# Side-chain requirements of a nanobody interface with Prp

The target is the ribosomal processing cysteine protease Prp from *Erysipelothrix* sp.: MISVIFNKQDDKFVSMTVTGHANFDDLGEDVVCAGVSSIIFGALNGFDELAKDNFDIVVTENLITVNVLESVCISDKLLSFVHLQLKTVEQQYSDNIGITIMEV

The starting binder is a nanobody (VHH): QVQLQESGGGLVQAGGSLRLSCAAAGRTDSIKFVGWFRQAPGKEREFVGTMDWRNGGTYYADSVKGRFIISRDNAKNTVYLQMNSLKPEDTAVYYCAAKIAYRRPGSDADYWGQGTQVTVSS

Predicted complex (target, then binder):
């Protein structure tokens, strides 16, 4: 099961943390994991291209973290968009992905 | 464009160590990851390990975890592969590879070096 945790502060997204097998799908029998991975890595490239240096991105074997360095309109909108994309998948495949929003 | 040049291959006895180097040149500011692949005779090219260019985070294939260590010299734009406790099955051509986008670890790369031969004798 893929776990995605978004943190919000003052009604703005400030981080995204992905755990589970989202960044490791070498034997892809699970179409949902492949779809989620595509959304996540597409988002990372988008953050880097559209809001350069506004995100701190860490990708490891078991963990992907994205932290907002400066809370501005573009960073919140980009994370909100990723949240909606992942939520769309979760609504059909809740056994495969869980999404949590936490206030910090 | 990114250019990659490997060095440091050679013949080594089982149980020994060897350090490979990969010098990166060109548009190195576009690199997200630099890593290593290998291809043994008659086998498909296999992922060895990768390093995040910006933060130094590493990820390794299970077959080499605990034995191989990727490191970087930022001043020289050089990535190293320290290979310890070498086994005959580690014999392969080792390739340095660079990714200019975020993709799954172990996925294919955008730029490749020419390769360096590592031979581990029993």
């Amino acid at each position: 099961m893929i776990s995605v945790i978004f943190n919000k502060q003052d009604d703005k997204f400030v981080s995204m943390t992905v755990t589970g097998h989202a960044n490791f799908d070498d034997l892809g029998e699970d179409v949902v994991c492949a779809g989620v991975s595509s959304i996540i890595f597409g988002a990372l490239n988008g953050f880097d291209e559209l809001a350069k240096d506004n995100f701190d991105i860490v990708v490891t074997e078991n963990l992907i973290t994205v932290n907002v360095l400066e809370s501005v309109c573009i960073s919140d909108k980009l994370l909100s968009f990723v949240h909606l994309q992942l939520k769309t998948v979760e609504q059909q495949y809740s056994d495969n992905i869980g999404i949590t929003i936490m206030e910090v | 464009q990114v250019q990659l040049q490997e060095s440091g291959g050679g013949l080594v006895q089982a149980g020994g160590s060897l350090r490979l180097s990969c010098a990166a040149a060109g548009r190195t500011d576009s690199i997200k990851f630099v890593g290593w692949f290998r291809q043994a005779p008659g086998k498909e090219r296999e992922f060895v390990g990768t390093m995040d260019w910006r933060n130094g985070g590493t990820y390794y294939a299970d077959s080499v975890k605990g034995r191989f260590i990727i490191s970087r010299d930022n001043a020289k734009n050089t990535v190293y592969l320290q290979m310890n406790s070498l086994k005959p099955e580690d014999t392969a051509v080792y390739y340095c590879a660079a990714k200019i986008a975020y993709r799954r670890p172990g996925s294919d790369a955008d730029y490749w070096g020419q390769g360096t031969q590592v031979t581990v004798s029993s």

The site combines a target helix bearing Phe41, Leu44, Asn45 and Asp48, a strand running through Ile57 and Val59 toward Glu61, and a patch around Asp25. Both chains are numbered sequentially, without an antibody numbering scheme. Nothing here has been assayed, and all structures and effects on binding are a model's predictions. Each design is made from, and compared with, the best one so far, called the reference.

## The aromatic side chains and CDR3

With Y102H, the complex is predicted to be more loosely bound. In the reference, Tyr102 of CDR3 rests against target Leu44, Asn45, Asp48 and Ile57, and its backbone hydrogen-bonds to Asn45. The histidine design cannot be placed reliably, perhaps because a smaller, more polar ring covers this partly hydrophobic surface poorly.

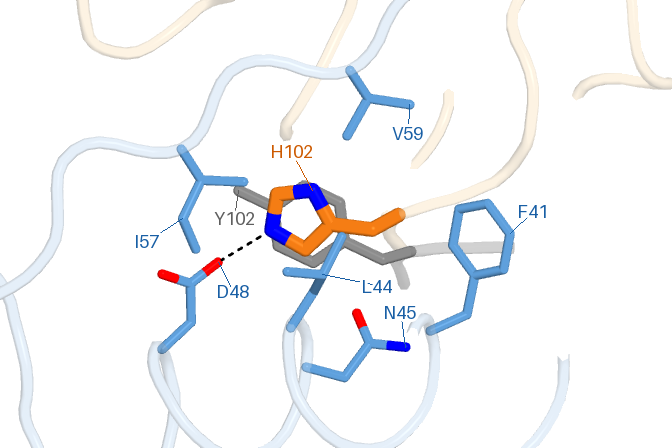
Y102H beside target Leu44, Asn45 and Ile57, with the old side chain gray, the new one orange and target residues blue. In every panel, a dashed line is a polar contact in that particular model; the description keeps to bonds found in a majority of the models.

Adding F33Y to the binder is expected to weaken binding. Phe33 of CDR1 lies against target Val59, whereas the tyrosine design has no dependable pose. An added hydroxyl may be awkward to accommodate beside a nonpolar valine.

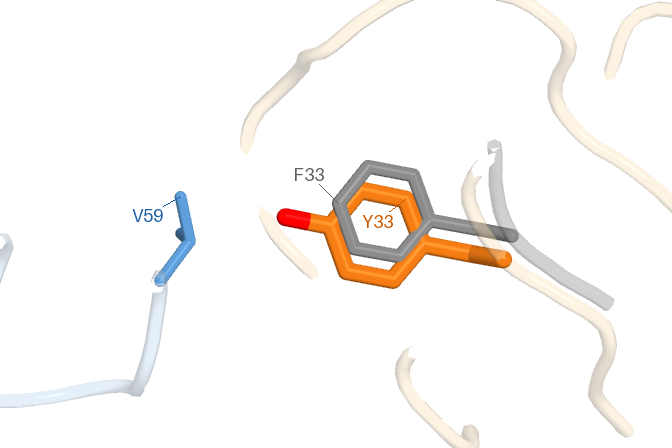
F33Y beside target Val59.

For R54T, Y59I and Y102R together, predicted binding is down against the reference. In CDR2, Arg54 has no steady partner and Tyr59 touches target Glu61. The design gives up two contacting rings and its placement becomes uncertain, though no single swap can be blamed.

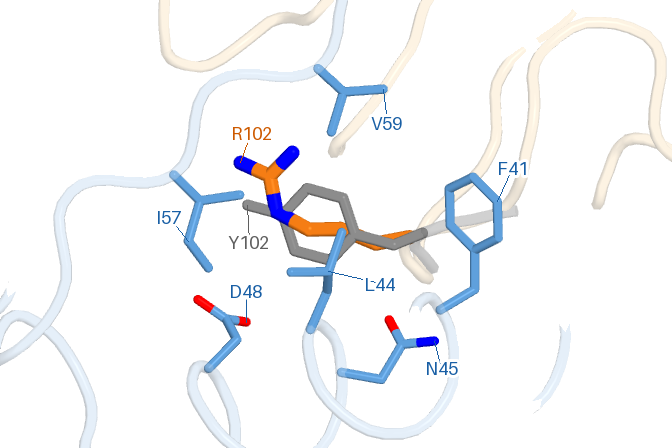
Y102R laid onto the earlier pose, near target Leu44, Asn45 and Asp48.

With G106S, the modelled complex seems more tightly bound. Gly106 of CDR3 makes no lasting contact, but serine supplies a hydroxyl and hydrogen-bonds to target Asp25. Binder Arg104 also gains a hydrogen bond to the backbone of target Phe24. These bonds plausibly secure the loop, and the design becomes the reference.

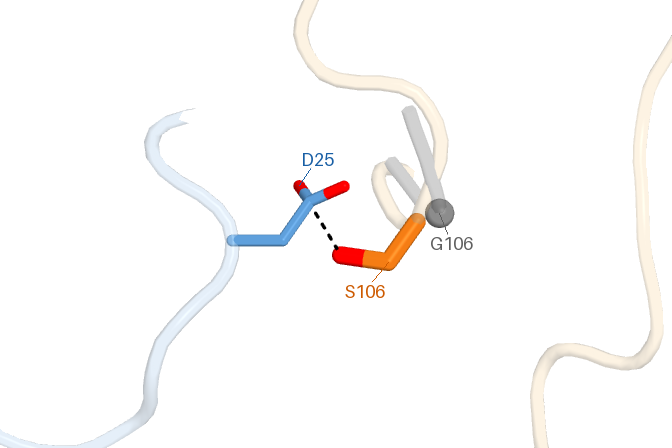
G106S beside target Asp25.

Adding Y102S should make predicted binding far weaker. Binder Tyr102 now spans target Leu44, Asn45, Asp48, Ile57 and Val59. Serine is probably too small to bridge helix and strand, and no convincing pose remains.

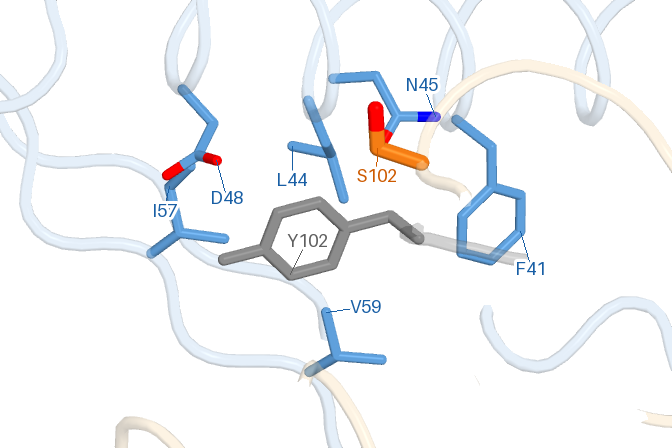
Y102S laid onto the earlier pose, near target Leu44, Ile57 and Val59.

## CDR2 and the patch around target Asp25

D52N, R54H and S106T on the binder bring computed binding below the reference. Asp52 and Arg54 of CDR2 only graze the target, the former at Ile57 and Val59, the latter at Asp48. Threonine retains a hydroxyl that could serve target Asp25, yet the pose is unresolved, and the contacts do not explain why.

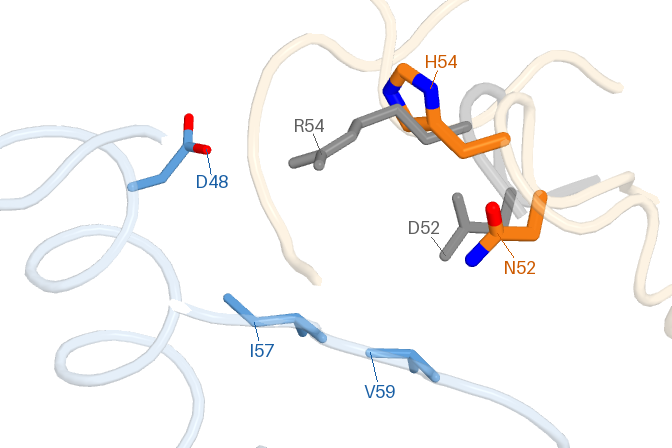
D52N and R54H near target Asp48, Ile57 and Val59.

With Y59F, R104S and S106I, the predicted complex is looser. In the reference, binder Tyr59 meets target Asn23, Asp25 and Glu61, while binder Arg104 lies against target Phe24 and Phe41. The swaps shorten that arginine and remove the hydroxyls at 59 and 106. Lost hydrogen bonding may be why the design finds no clear placement.

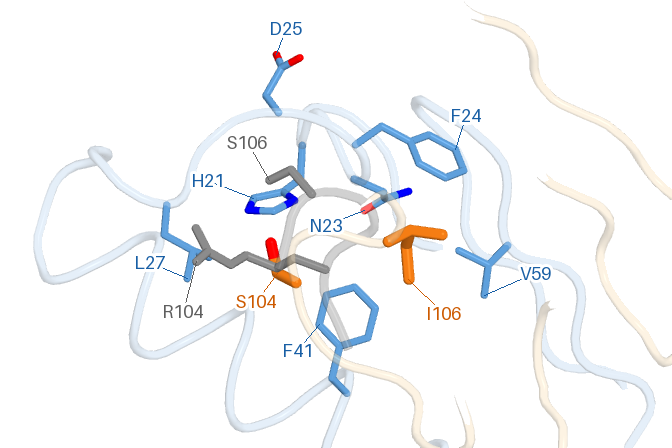
R104S and S106I near target Phe24, Asp25 and Phe41.

Adding R103Q, R104K and S106R is expected to leave binding about the same. Binder position 103 only brushes target Phe41 with either residue. Lys104 keeps the contact with target Phe41 and trades Phe24 for a salt bridge to Glu29, while binder Arg106 forms a salt bridge to target Asp25. This acidic patch apparently accepts positive charges without net gain, and the reference stands.

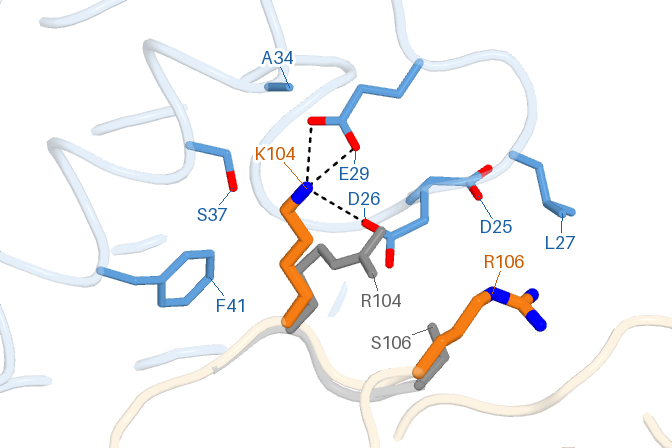
R104K and S106R near target Asp25, Glu29 and Phe41.

For N55S, A101F and S107A, predicted binding is up against the reference. In CDR3, Phe101 settles against target Asn45, which alanine scarcely reaches, and position 107 remains without a steady partner. Ser55 of CDR2 stays against target Val58 but loses asparagine's hydrogen bond to the Ile57 backbone. Binder Asp52 gains a hydrogen bond to the backbone of target Val59, while binder Arg104 loses its bond to target Phe24. The larger ring may help by covering more helix, although its share is not isolated. All three swaps are carried forward.

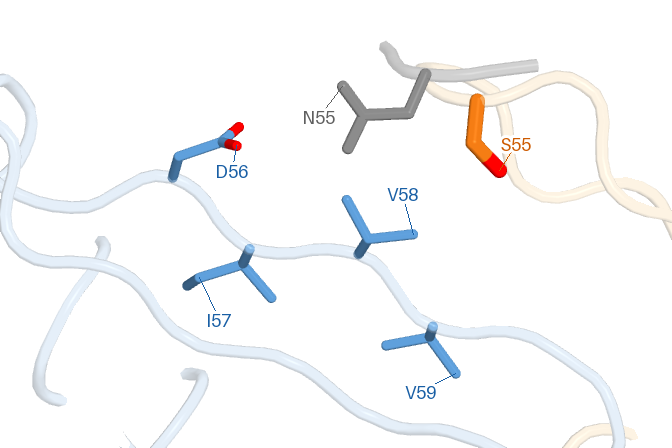
N55S beside target Asp56, Ile57, Val58 and Val59.

## The target strand and neighbouring helix

With D52N alone, the modelled complex seems more loosely bound. Binder Asp52 hydrogen-bonds to the backbone of target Val59, which asparagine hardly touches. In this pose the carboxylate may be the better acceptor.

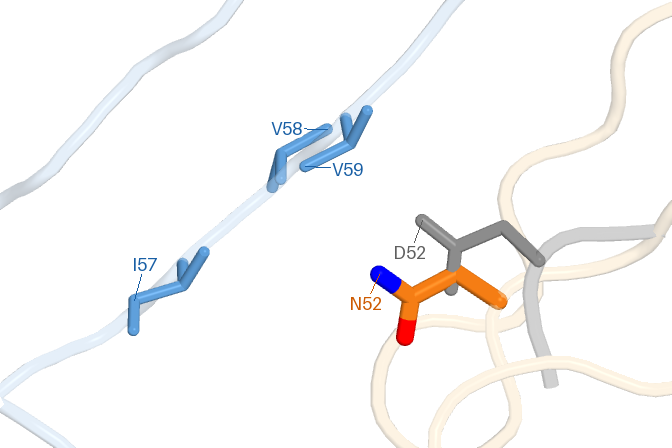
D52N beside target Ile57, Val58 and Val59.

Adding F33L is predicted to weaken binding. Binder Phe33 reaches target Val59, but leucine holds no steady contact, presumably because it is too short with the binder in this orientation.

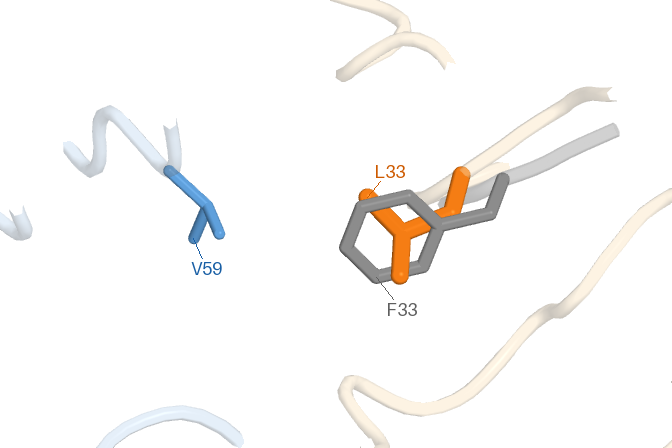
F33L beside target Val59.

Y102H on the present reference sends computed binding sharply down. Tyrosine covers target Leu44, Asn45, Ile57 and Val59, and histidine again leaves the binder without a reliable position. The gains made elsewhere do not appear to compensate.

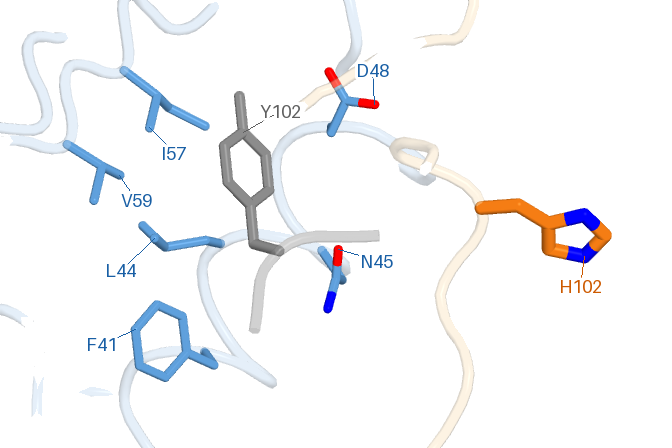
Y102H laid onto the earlier pose, near target Leu44, Asn45 and Ile57.

With F101S, P105L and S106W in CDR3, a looser complex is predicted. Binder Ser101 retains little contact with target Asn45. Leu105 meets target Asp26 instead of proline's partners Asn23 and Asp25. Trp106 exchanges serine's hydrogen bonds to target Asp25 for contact with Phe24 and a bond to its backbone. Binder Phe33 and Tyr59 also reach target Phe24, and binder Tyr102 reaches target Phe41, but framework Lys65 loses its salt bridge to target Glu61. The new packing seemingly fails to repay these losses.

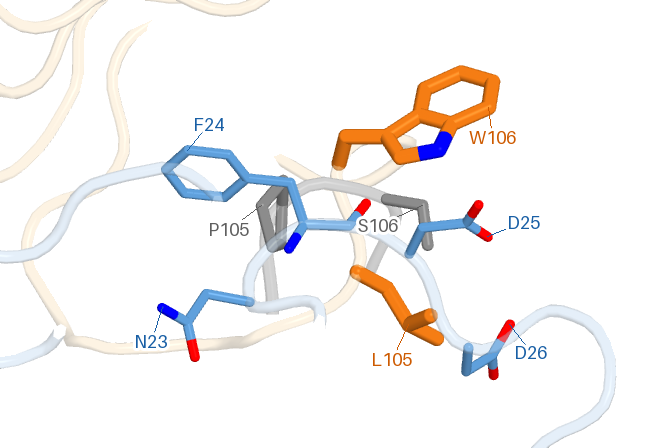
S106W and P105L near target Asn23, Phe24, Asp25 and Asp26.

Adding S55F, F101H and Y102R should make modelled binding much weaker. The swaps enlarge the small residue against target Val58 and replace both rings against target Asn45 with more polar groups. No trustworthy pose results. Losing binder Tyr102 is a likely contributor, given the single swaps there.

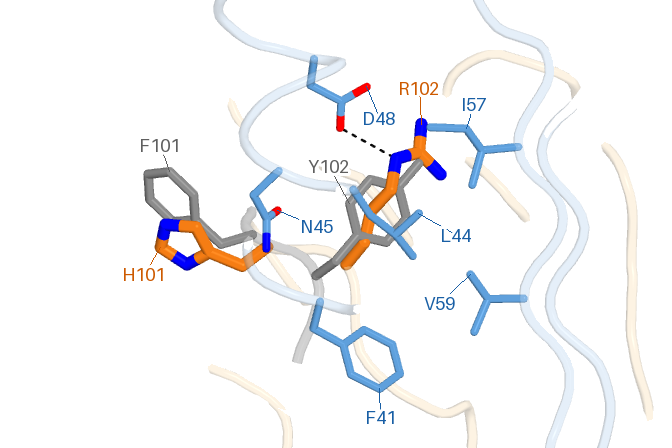
Y102R and F101H near target Leu44, Asn45 and Asp48.

For F33L, V34I and D52N together, predicted binding rises above the reference. The pose shifts, with binder Leu33 now reaching target Val59 and binder Asn52 hydrogen-bonding to the backbone of target Ile57 instead of Val59. Framework Phe47 gains contact with target Thr60, and binder Ser55 touches and hydrogen-bonds to target Asp56. Binder Tyr59 and Lys65 release target Glu61.

Two swaps that are unfavourable alone thus belong to a favourable set, which becomes the reference. Position 34 of CDR1 has no steady target contact before or after. Isoleucine there might adjust the binder internally, but no design isolates that effect.

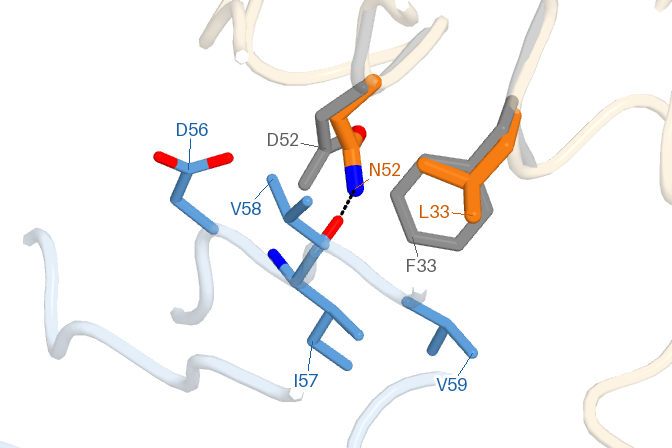
D52N and F33L near target Ile57 and Val59, with the old binder laid onto the new pose.

## The CDR1 and CDR3 flanks

With L33F, S55N and P105F, the computed complex seems far more loosely bound. Binder Phe33 still meets target Val59, but binder Asn55 loses the bond to target Asp56 and only skims the strand. Where binder Pro105 grazes target Asp25, phenylalanine presses against Asn23, Val59 and Thr60. The pose moves: binder Lys32 gains packing against target Asp48, while binder Phe47 and Tyr59 lose target Thr60 and Leu63, respectively. The bulky ring at 105 may be displacing the binder along the strand.

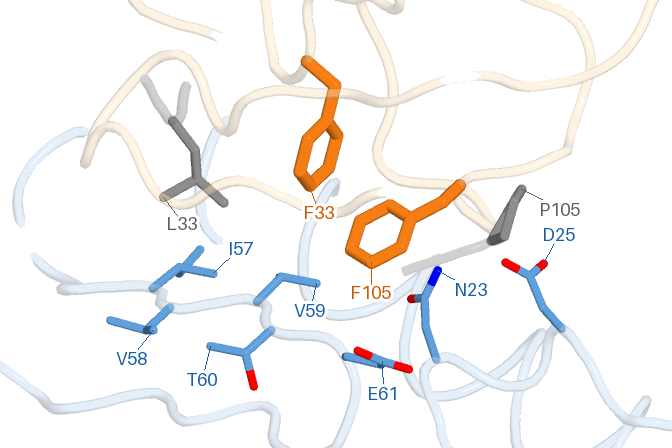
P105F and L33F near target Asn23, Val59 and Thr60.

Adding K32H, R103F and P105H is expected to weaken binding greatly. Lys32 of CDR1 forms a salt bridge with target Asp48, whereas binder Arg103 and Pro105 make only glancing contacts. Histidine is mostly neutral, so the lost charge is a plausible cause, although the design cannot be positioned well enough to tell.

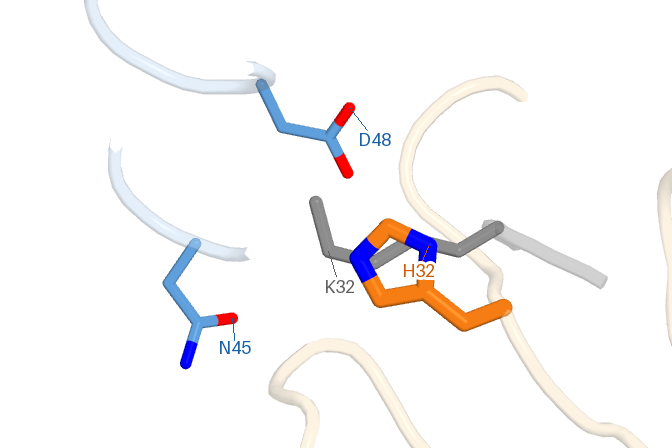
K32H beside target Asn45 and Asp48.

For K32L, Y102F and R103M, predicted binding falls far below the reference. Leucine cannot pair with target Asp48, phenylalanine keeps the ring at 102 without its hydroxyl, and methionine removes a charge near target Phe41. The pose is uncertain, and these effects cannot be separated.

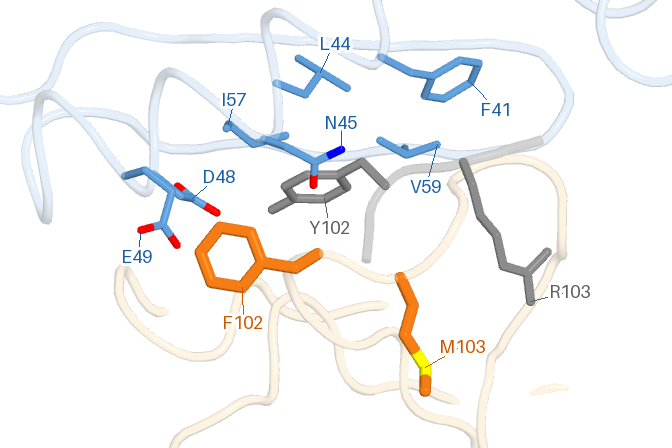
Y102F and R103M laid onto the earlier pose, near target Phe41, Asn45 and Ile57.

## The interface as a whole

The best design carries F33L, V34I, D52N, N55S, A101F, G106S and S107A. It is predicted to bind far better than the start, with moderate confidence in its modelled interface.

Its sequence is: QVQLQESGGGLVQAGGSLRLSCAAAGRTDSIKLIGWFRQAPGKEREFVGTMNWRSGGTYYADSVKGRFIISRDNAKNTVYLQMNSLKPEDTAVYYCAAKIFYRRPSADADYWGQGTQVTVSS

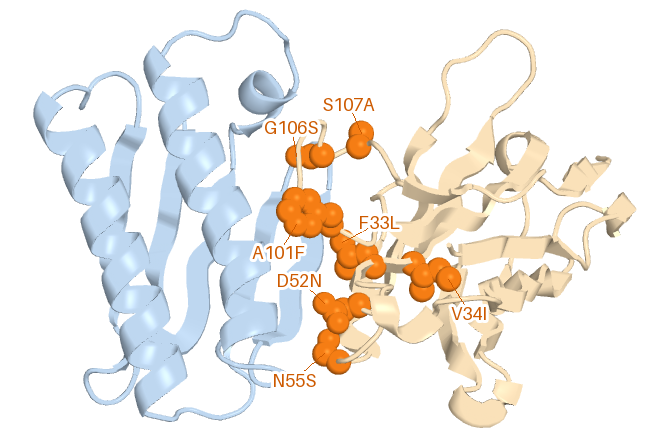
The final complex, with the target pale blue, the binder pale orange and side chains that differ from the start as orange spheres.

The predictions most clearly favor tyrosine at binder position 102, bridging target Leu44 and Asn45 on the helix and Ile57 and Val59 on the strand. Grouped swaps also suggest keeping binder Phe101 against target Asn45 and a positive Lys32 opposite target Asp48. Serine is preferred to glycine at 106, and a long basic residue at 104 suits the surface around target Phe41.

Along the strand, the favored arrangement sets binder Leu33 against target Val59, with compact polar residues at 52 and 55 bonding to the target's Ile57 backbone and Asp56. Binder Phe47 and Tyr59 cover target Thr60, binder Arg54 pairs with target Asp53, and binder Ala107 touches target Glu61.

The predictions disfavor histidine or serine at 102, tyrosine at 33, and combinations that remove the charge at 32, put arginine at 102 or add bulk at 105. They also argue against introducing Leu33 or Asn52 singly, since these are favored only together and alongside Ile34.